The target is acylphosphatase from Verrucomicrobiota.

Target sequence: MWVGGVEDWREKGQNCGMVAKRISYRGKVQGVGFRYSVRQIAEGFTISGHATNQPDGTVEVFLQGDREEVEGMEKEIGVSHLAGFIREANGKEVESVPGLKGFQIQ

Starting minibinder: GYNELAEILEELGFGLDGEHVMILLLWILRDTRRGRDVALEDALDVRNFFYEVAREKVNREDYERVVKLFDEIMKEILEREKNQ

A model of the two together, with the target as the first chain:
């Protein structure tokens, strides 16, 4: 009896179809509630990740979730009330982080 | 309440900074009243940015109302952190 049984995908693998993107924002992005705003925007998406102030004055945003959610949130940040503070945004798809929950400010 | 926030936004002149700080204020008020975590560092950033934007543009009475509001927010955040 060959197991033409059910594939693993029926268990809703936690990383199946998940993408991650790291975006560096430069501009007037520290000291203006940027990370808090990103976290608030994330509430409208099914996203895990974090926003972190960097010593070079940038904010690093890590977004993880379904591709449509990650791309949608990236676009939302860029057309939100934050847009005028962003001089430069550099994003790159990166490897996802298993077990990451919620959106943290770091 | 709401009418006070609308007046403050009008005084800020609807510029990028005014619109930004008003959105942050509304979000922090909502989150604090719902018992959600707001990091102290972020609350301080928002308060200090509000002071920077509003100091020359918002009348003294409205400015002092928002300052008092932030004092209440900071107190709740500190109490919540102490219980964690």
């Amino acid at each position: 009896m060959w197991v033409g049984g059910v594939e693993d995908w029926r268990e809703k693998g936690q990383n199946c179809g998940m993408v991650a993107k790291r975006i560096s924002y430069r501009g007037k992005v520290q000291g203006v509630g940027f990370r808090y705003s990103v976290r608030q925007i994330a509430e409208g998406f099914t996203i895990s990740g974090h926003a972190t102030n960097q010593p070079d004055g940038t904010v690093e945003v890590f977004l993880q979730g379904d591709r449509e959610e990650v791309e949608g949130m990236e676009k939302e940040i860029g057309v939100s009330h934050l847009a005028g503070f962003i001089r430069e945004a550099n994003g790159k798809e990166v490897e996802s982080v298993p077990g990451l929950k919620g959106f943290q400010i770091q | 309440g709401y009418n006070e926030l609308a007046e403050i936004l009008e005084e800020l002149g609807f510029g990028l900074d005014g619109e930004h700080v008003m959105i942050l204020l509304l979000w922090i008020l909502r989150d604090t009243r719902r018992g959600r975590d707001v990091a102290l560092e972020d609350a301080l950033d928002v308060r200090n940015f509000f002071y920077e934007v509003a100091r020359e543009k918002v009348n003294r009475e409205d400015y002092e109302r928002v300052v008092k509001l932030f004092d209440e927010i900071m107190k709740e955040i500190l109490e919540r952190e102490k219980n964690q």

All structures here are computed, and every statement about binding is a prediction from a modeled interface, not a measurement.

Round 1 tries D31T, which is expected to reduce affinity. The binder's Asp31, on helix 2, hydrogen-bonds to the target's Tyr36 and Gln40. Threonine has a hydroxyl in place of the carboxylate and may be unable to serve both partners, though the variant cannot be placed on the target reliably enough to tell. Asp31 stays.

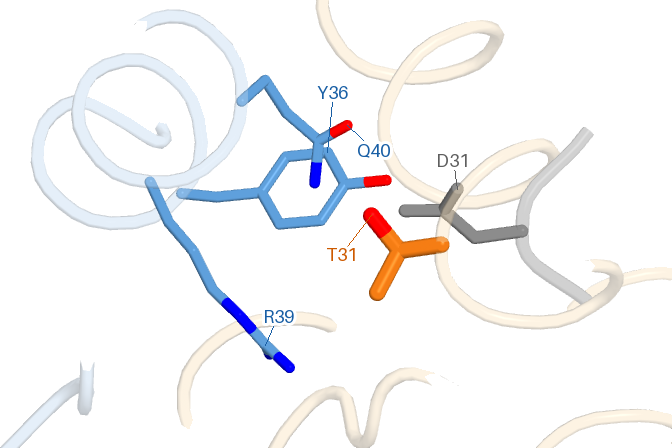
D31T laid onto the earlier design's pose near the target's Tyr36, Arg39 and Gln40, with the old side chain gray, the new one orange and target residues blue. The close-ups each come from a single predicted structure, whose polar contacts are dashed; the text counts only contacts that most of the models share.

Round 2 makes the swap R36Y, and predicted affinity falls. From a binder loop, Arg36 forms a salt bridge with the target's Glu43. The variant's binding geometry is uncertain, but a neutral tyrosine cannot supply that charge pairing, which is the likely cost. The arginine is kept.

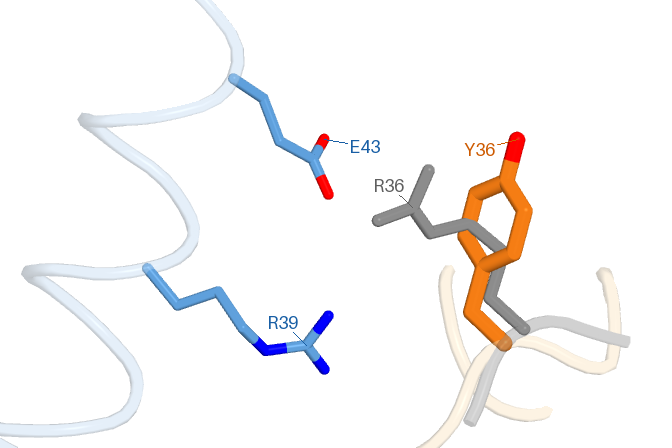
R36Y beside the target's Arg39 and Glu43.

In round 3, D45E is expected to enhance affinity. Asp45, on the binder's helix 3, rests against the target's Gly31 and forms a salt bridge with its Arg35. Glu45 keeps these contacts, also meets Gly33, and hydrogen-bonds to the backbone of Val32 and Gly33. The extra methylene probably lets the same charge reach the backbone amides of this target loop. The variant becomes the best design so far.

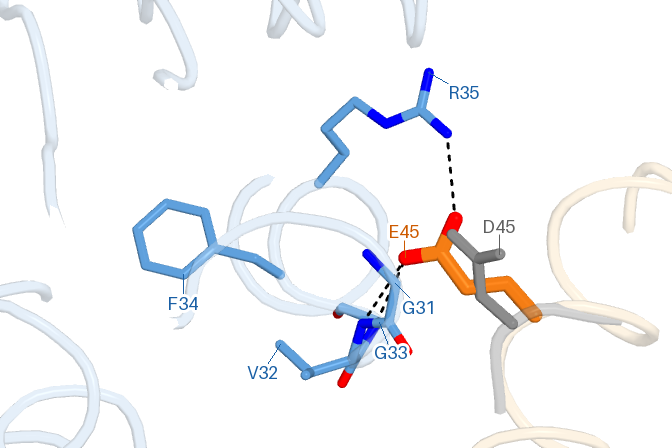
D45E with the target stretch from Gly31 to Arg35.

Round 4 combines L24K/R36V/D42E, and a large drop in affinity is predicted. Beforehand, the binder's Leu24 and Asp42 lie against the target's Tyr36, while Asp42 and Arg36 pair with the target's Arg39 and Glu43, respectively. No dependable complex emerges for the variant. A partly buried lysine and a missing arginine are both plausible causes, but their effects cannot be separated. All three swaps are dropped.

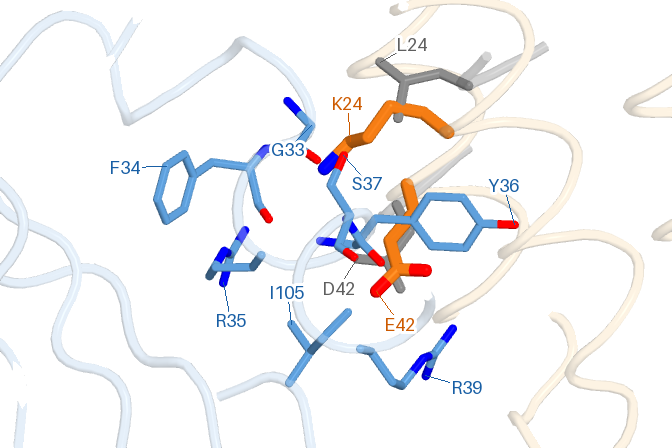
L24K and D42E laid onto the earlier pose, near target residues including Arg35, Tyr36 and Arg39.

F49E, in round 5, is expected to reduce affinity sharply. Phe49, on the binder's helix 3, nestles against the target's Val32 and Phe85. Where Glu49 would sit is unclear, but a carboxylate is probably a poor partner for these nonpolar side chains. Phe49 remains.

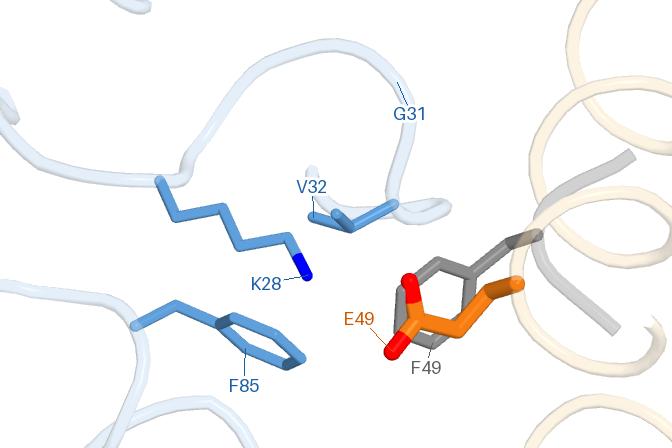
F49E among the target's Lys28, Gly31, Val32 and Phe85.

Round 6 tests D31L, and predicted affinity is much lower. Leucine resembles aspartate in shape, yet its side chain cannot hydrogen-bond to the target's Tyr36 or Gln40. Although the variant has no trustworthy pose, the result suggests that this position needs polarity as well as fit. The swap is discarded.

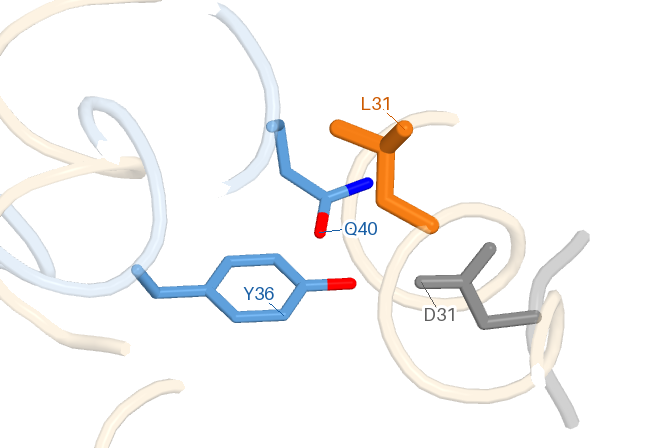
D31L laid onto the earlier pose beside the target's Tyr36 and Gln40.

Round 7 brings D31S/R36N/F49Y, together expected to reduce affinity greatly. The swaps shorten the binder's partner for the target's Tyr36 and Gln40, remove the charge facing Glu43, and add a hydroxyl to the ring that meets Val32 and Phe85. Any of these could contribute, and the modeled complex is too uncertain to say which. None is carried forward.

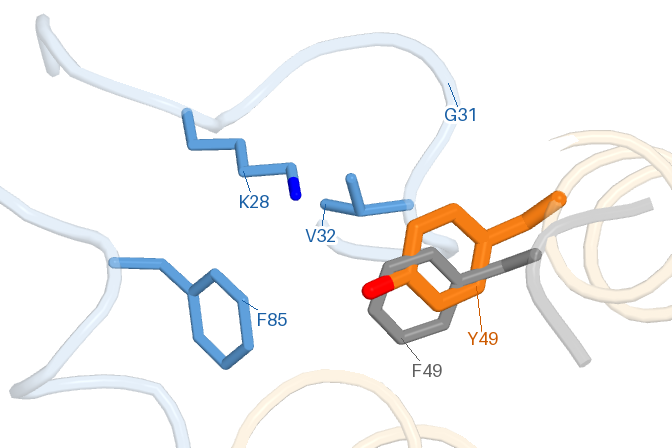
F49Y with the target's Lys28, Gly31, Val32 and Phe85.

With D31I in round 8, a steep loss of affinity is predicted. Isoleucine cannot reproduce the hydrogen bonds from the binder's Asp31 to the target's Tyr36 and Gln40, and its placement is unresolved. Both purely nonpolar replacements are heavily penalized, whereas threonine costs less, perhaps because it retains a polar group. Asp31 again stays.

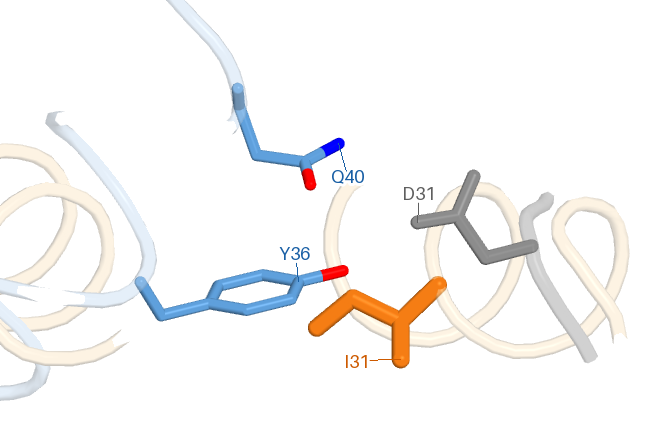
D31I laid onto the earlier pose next to the target's Tyr36 and Gln40.

Round 9 introduces D17E, which is expected to enhance affinity. In the best design so far, Asp17 on helix 2 forms a salt bridge with the target's Lys28. Glu17 preserves it and also leans on the target's Phe85, while the binder's Glu52 gains its own salt bridge to Lys28. The longer side chain seems to offer packing surface without giving up charge. Glu17 is carried forward with Glu45.

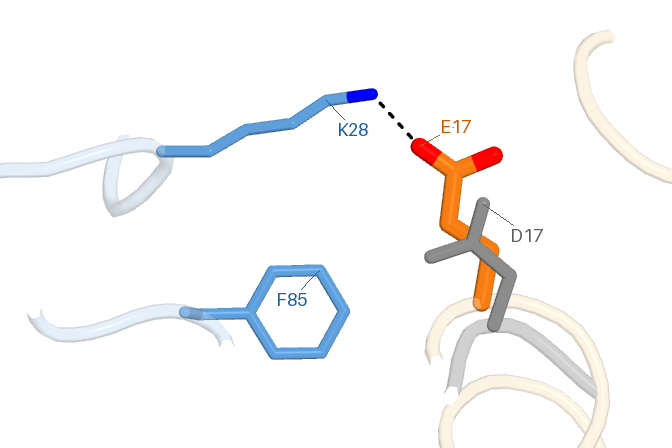
D17E beside the target's Lys28 and Phe85.

Round 10, I23S, leaves predicted affinity about the same. Ile23 on the binder's helix 2 touches the target's His81, and so does Ser23. Elsewhere, the binder's Leu24 loses contact with the target's Tyr36, and its Glu41 no longer pairs with the target's Arg35, at no evident net cost. A bulky side chain appears unnecessary at position 23, but with nothing gained, Ile23 is retained.

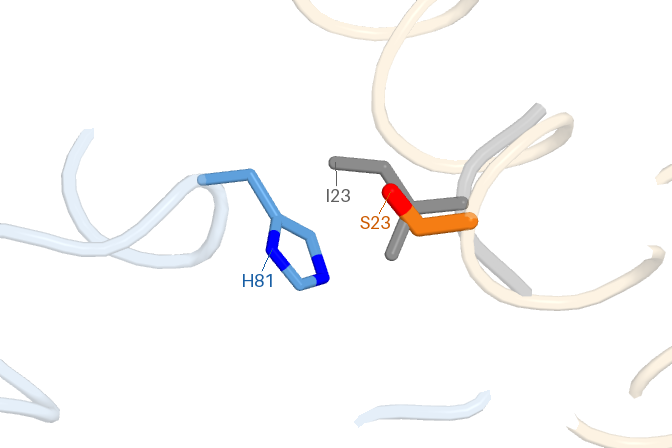
I23S next to the target's His81.

In round 11, L24K/I28A/F49I is expected to reduce affinity substantially. Before the swaps, the binder's Leu24 contacts the target's Gly33 and Tyr36, Ile28 also meets Tyr36, and Phe49 meets Val32 and Phe85. The variant has no reliable bound arrangement. Adding a charge while shrinking two side chains probably erodes this nonpolar surface, though no single swap can be blamed. The set is dropped.

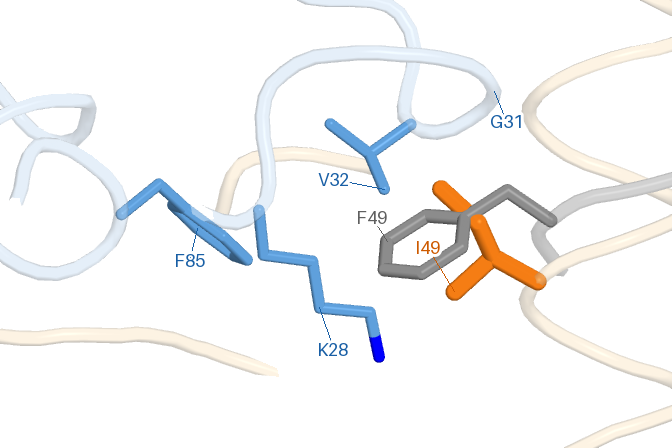
F49I laid onto the earlier pose among the target's Lys28, Gly31, Val32 and Phe85.

Round 12 tries I23P/I28M/E52Y, and predicted affinity falls a long way. The original binder residues contact the target's His81, Tyr36 and Lys28, respectively, and the new contacts cannot be read with confidence. Proline may distort helix 2, methionine is more flexible than isoleucine, and tyrosine cannot form a salt bridge, so several explanations remain open. The best design so far is unchanged.

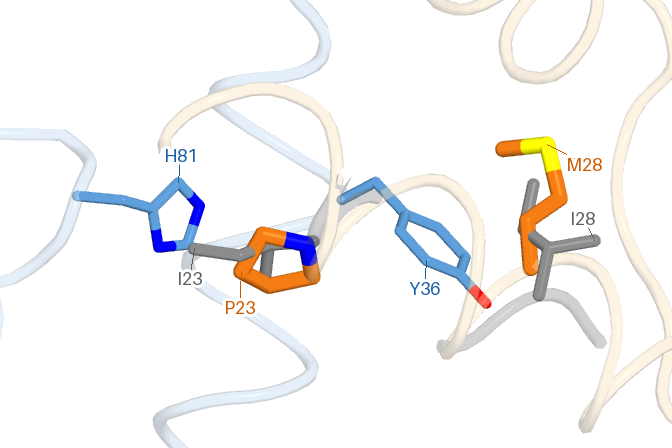
I28M and I23P with the target's Tyr36 and His81.

For R30Q in round 13, affinity is expected to hold steady. Arg30 on the binder's helix 2 hydrogen-bonds to the target's Gln40, whereas Gln30 makes no lasting contact with the target. That bond apparently adds little, as often happens when water can satisfy the same groups. Arg30 is left in place.

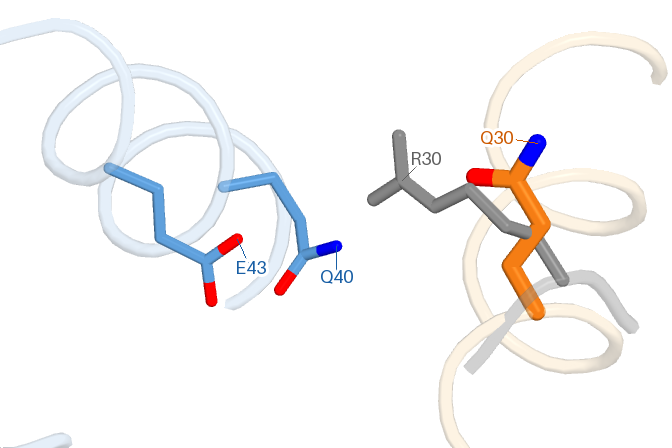
R30Q near the target's Gln40 and Glu43.

Round 14 makes the swap F49L, which is expected to reduce affinity markedly. The binder's Leu49 still reaches the target's Val32 but loses the contact that Phe49 makes with Phe85. Other losses follow: the binder's His20 no longer hydrogen-bonds to the target's His81, Leu24 leaves the target's Gly33, and Glu45 loses its bond to the Val32 backbone. Hydrophobicity alone thus seems insufficient, and the ring may help seat neighboring residues. Phe49 is kept.

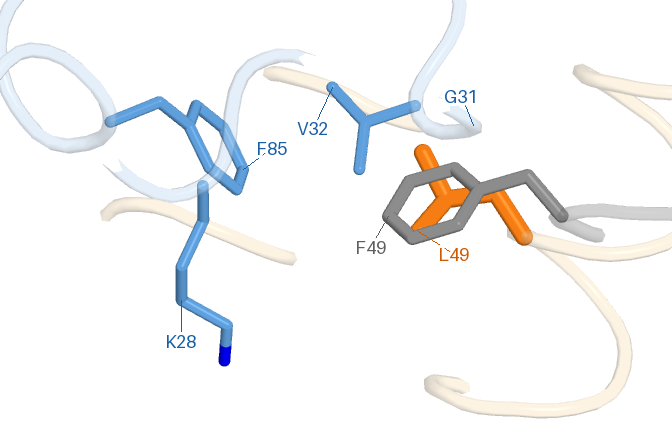
F49L among the target's Lys28, Gly31, Val32 and Phe85.

Round 15 tests I28F, which is expected to enhance affinity greatly. On the binder's helix 2, both Ile28 and Phe28 lie against the target's Tyr36. An aromatic ring may cover the tyrosine more fully, but the contacts alone do not explain the size of the gain. Some even disappear, as the binder's Leu16, Leu24 and Glu41 part from the target's Phe85, Gly33 and Arg35, respectively. Phe28 joins the best design so far.

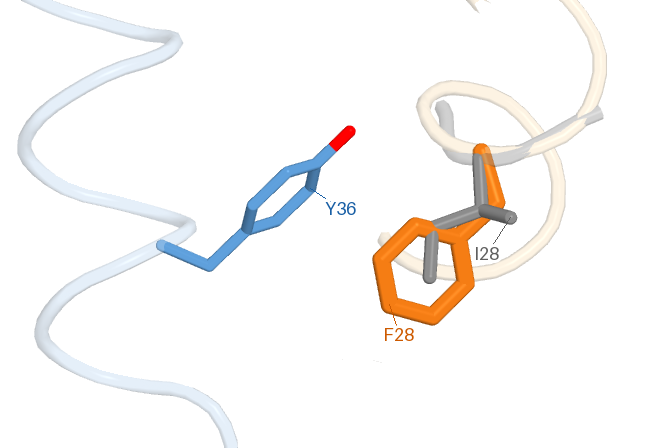
I28F beside the target's Tyr36.

Round 16 combines L16N/L24I/E81I, and predicted affinity rises. The binder's Leu16 has no stable target contact at this stage, while Asn16 grazes the target's His81, Gly84 and Phe85. Binder position 24 stays against the target's Tyr36 and trades Ser37 for Gly33. Binder position 81, on helix 4, makes no persistent contact with either side chain. The gain comes despite the binder's Asp31 now lying near the like-charged Glu43 of the target, and it cannot be assigned to any one swap. All three are kept.

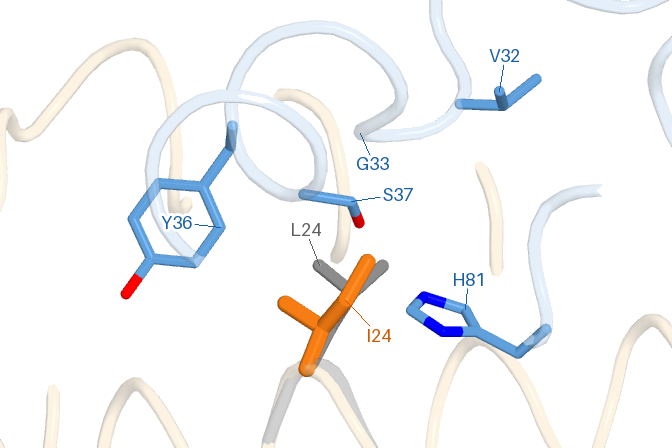
L24I with the target's Val32, Gly33, Tyr36, Ser37 and His81.

The best design overall carries L16N/D17E/L24I/I28F/D45E/E81I. Its interface is modeled with confidence, and its affinity is expected to be far higher than that of the start.

Final sequence: GYNELAEILEELGFGNEGEHVMIILLWFLRDTRRGRDVALEDALEVRNFFYEVAREKVNREDYERVVKLFDEIMKEILERIKNQ

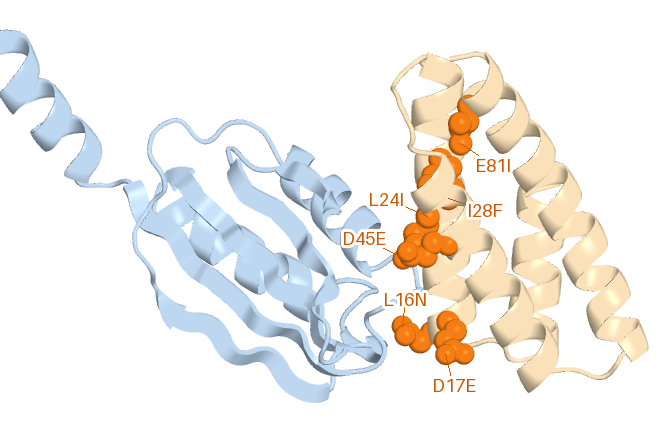
The whole final complex, with the target pale blue, the binder pale orange and side chains that differ from the start as orange spheres.

Against this target, the predictions favor aromatic packing at two sites: binder Phe49 against the target's Val32 and Phe85, and binder Phe28 against its Tyr36. Helix 2 fills out this surface, with Ile24 on the target's Gly33 and Tyr36, Trp27 across Tyr36, Ser37, Gln40 and His81, and His20 hydrogen-bonded to His81 and the Val32 backbone. His20 and Trp27 are never swapped, so their value is inferred from contacts alone.

Around that surface, the predictions favor matched charges with enough reach. Glutamate is preferred to aspartate at binder position 17, facing the target's Lys28, and at position 45, facing Arg35 and the neighboring loop backbone. Binder position 31 does best with aspartate, which hydrogen-bonds to the target's Gln40, and position 36 with arginine, opposite the target's Glu43. Positions 23 and 30 appear more forgiving, accepting serine and glutamine, respectively. The predictions argue against a nonpolar side chain at 31, loss of the positive charge at 36, and an acidic or smaller aliphatic residue at 49. Lysine at 24 and proline at 23 also warrant caution, although each appears only alongside other swaps.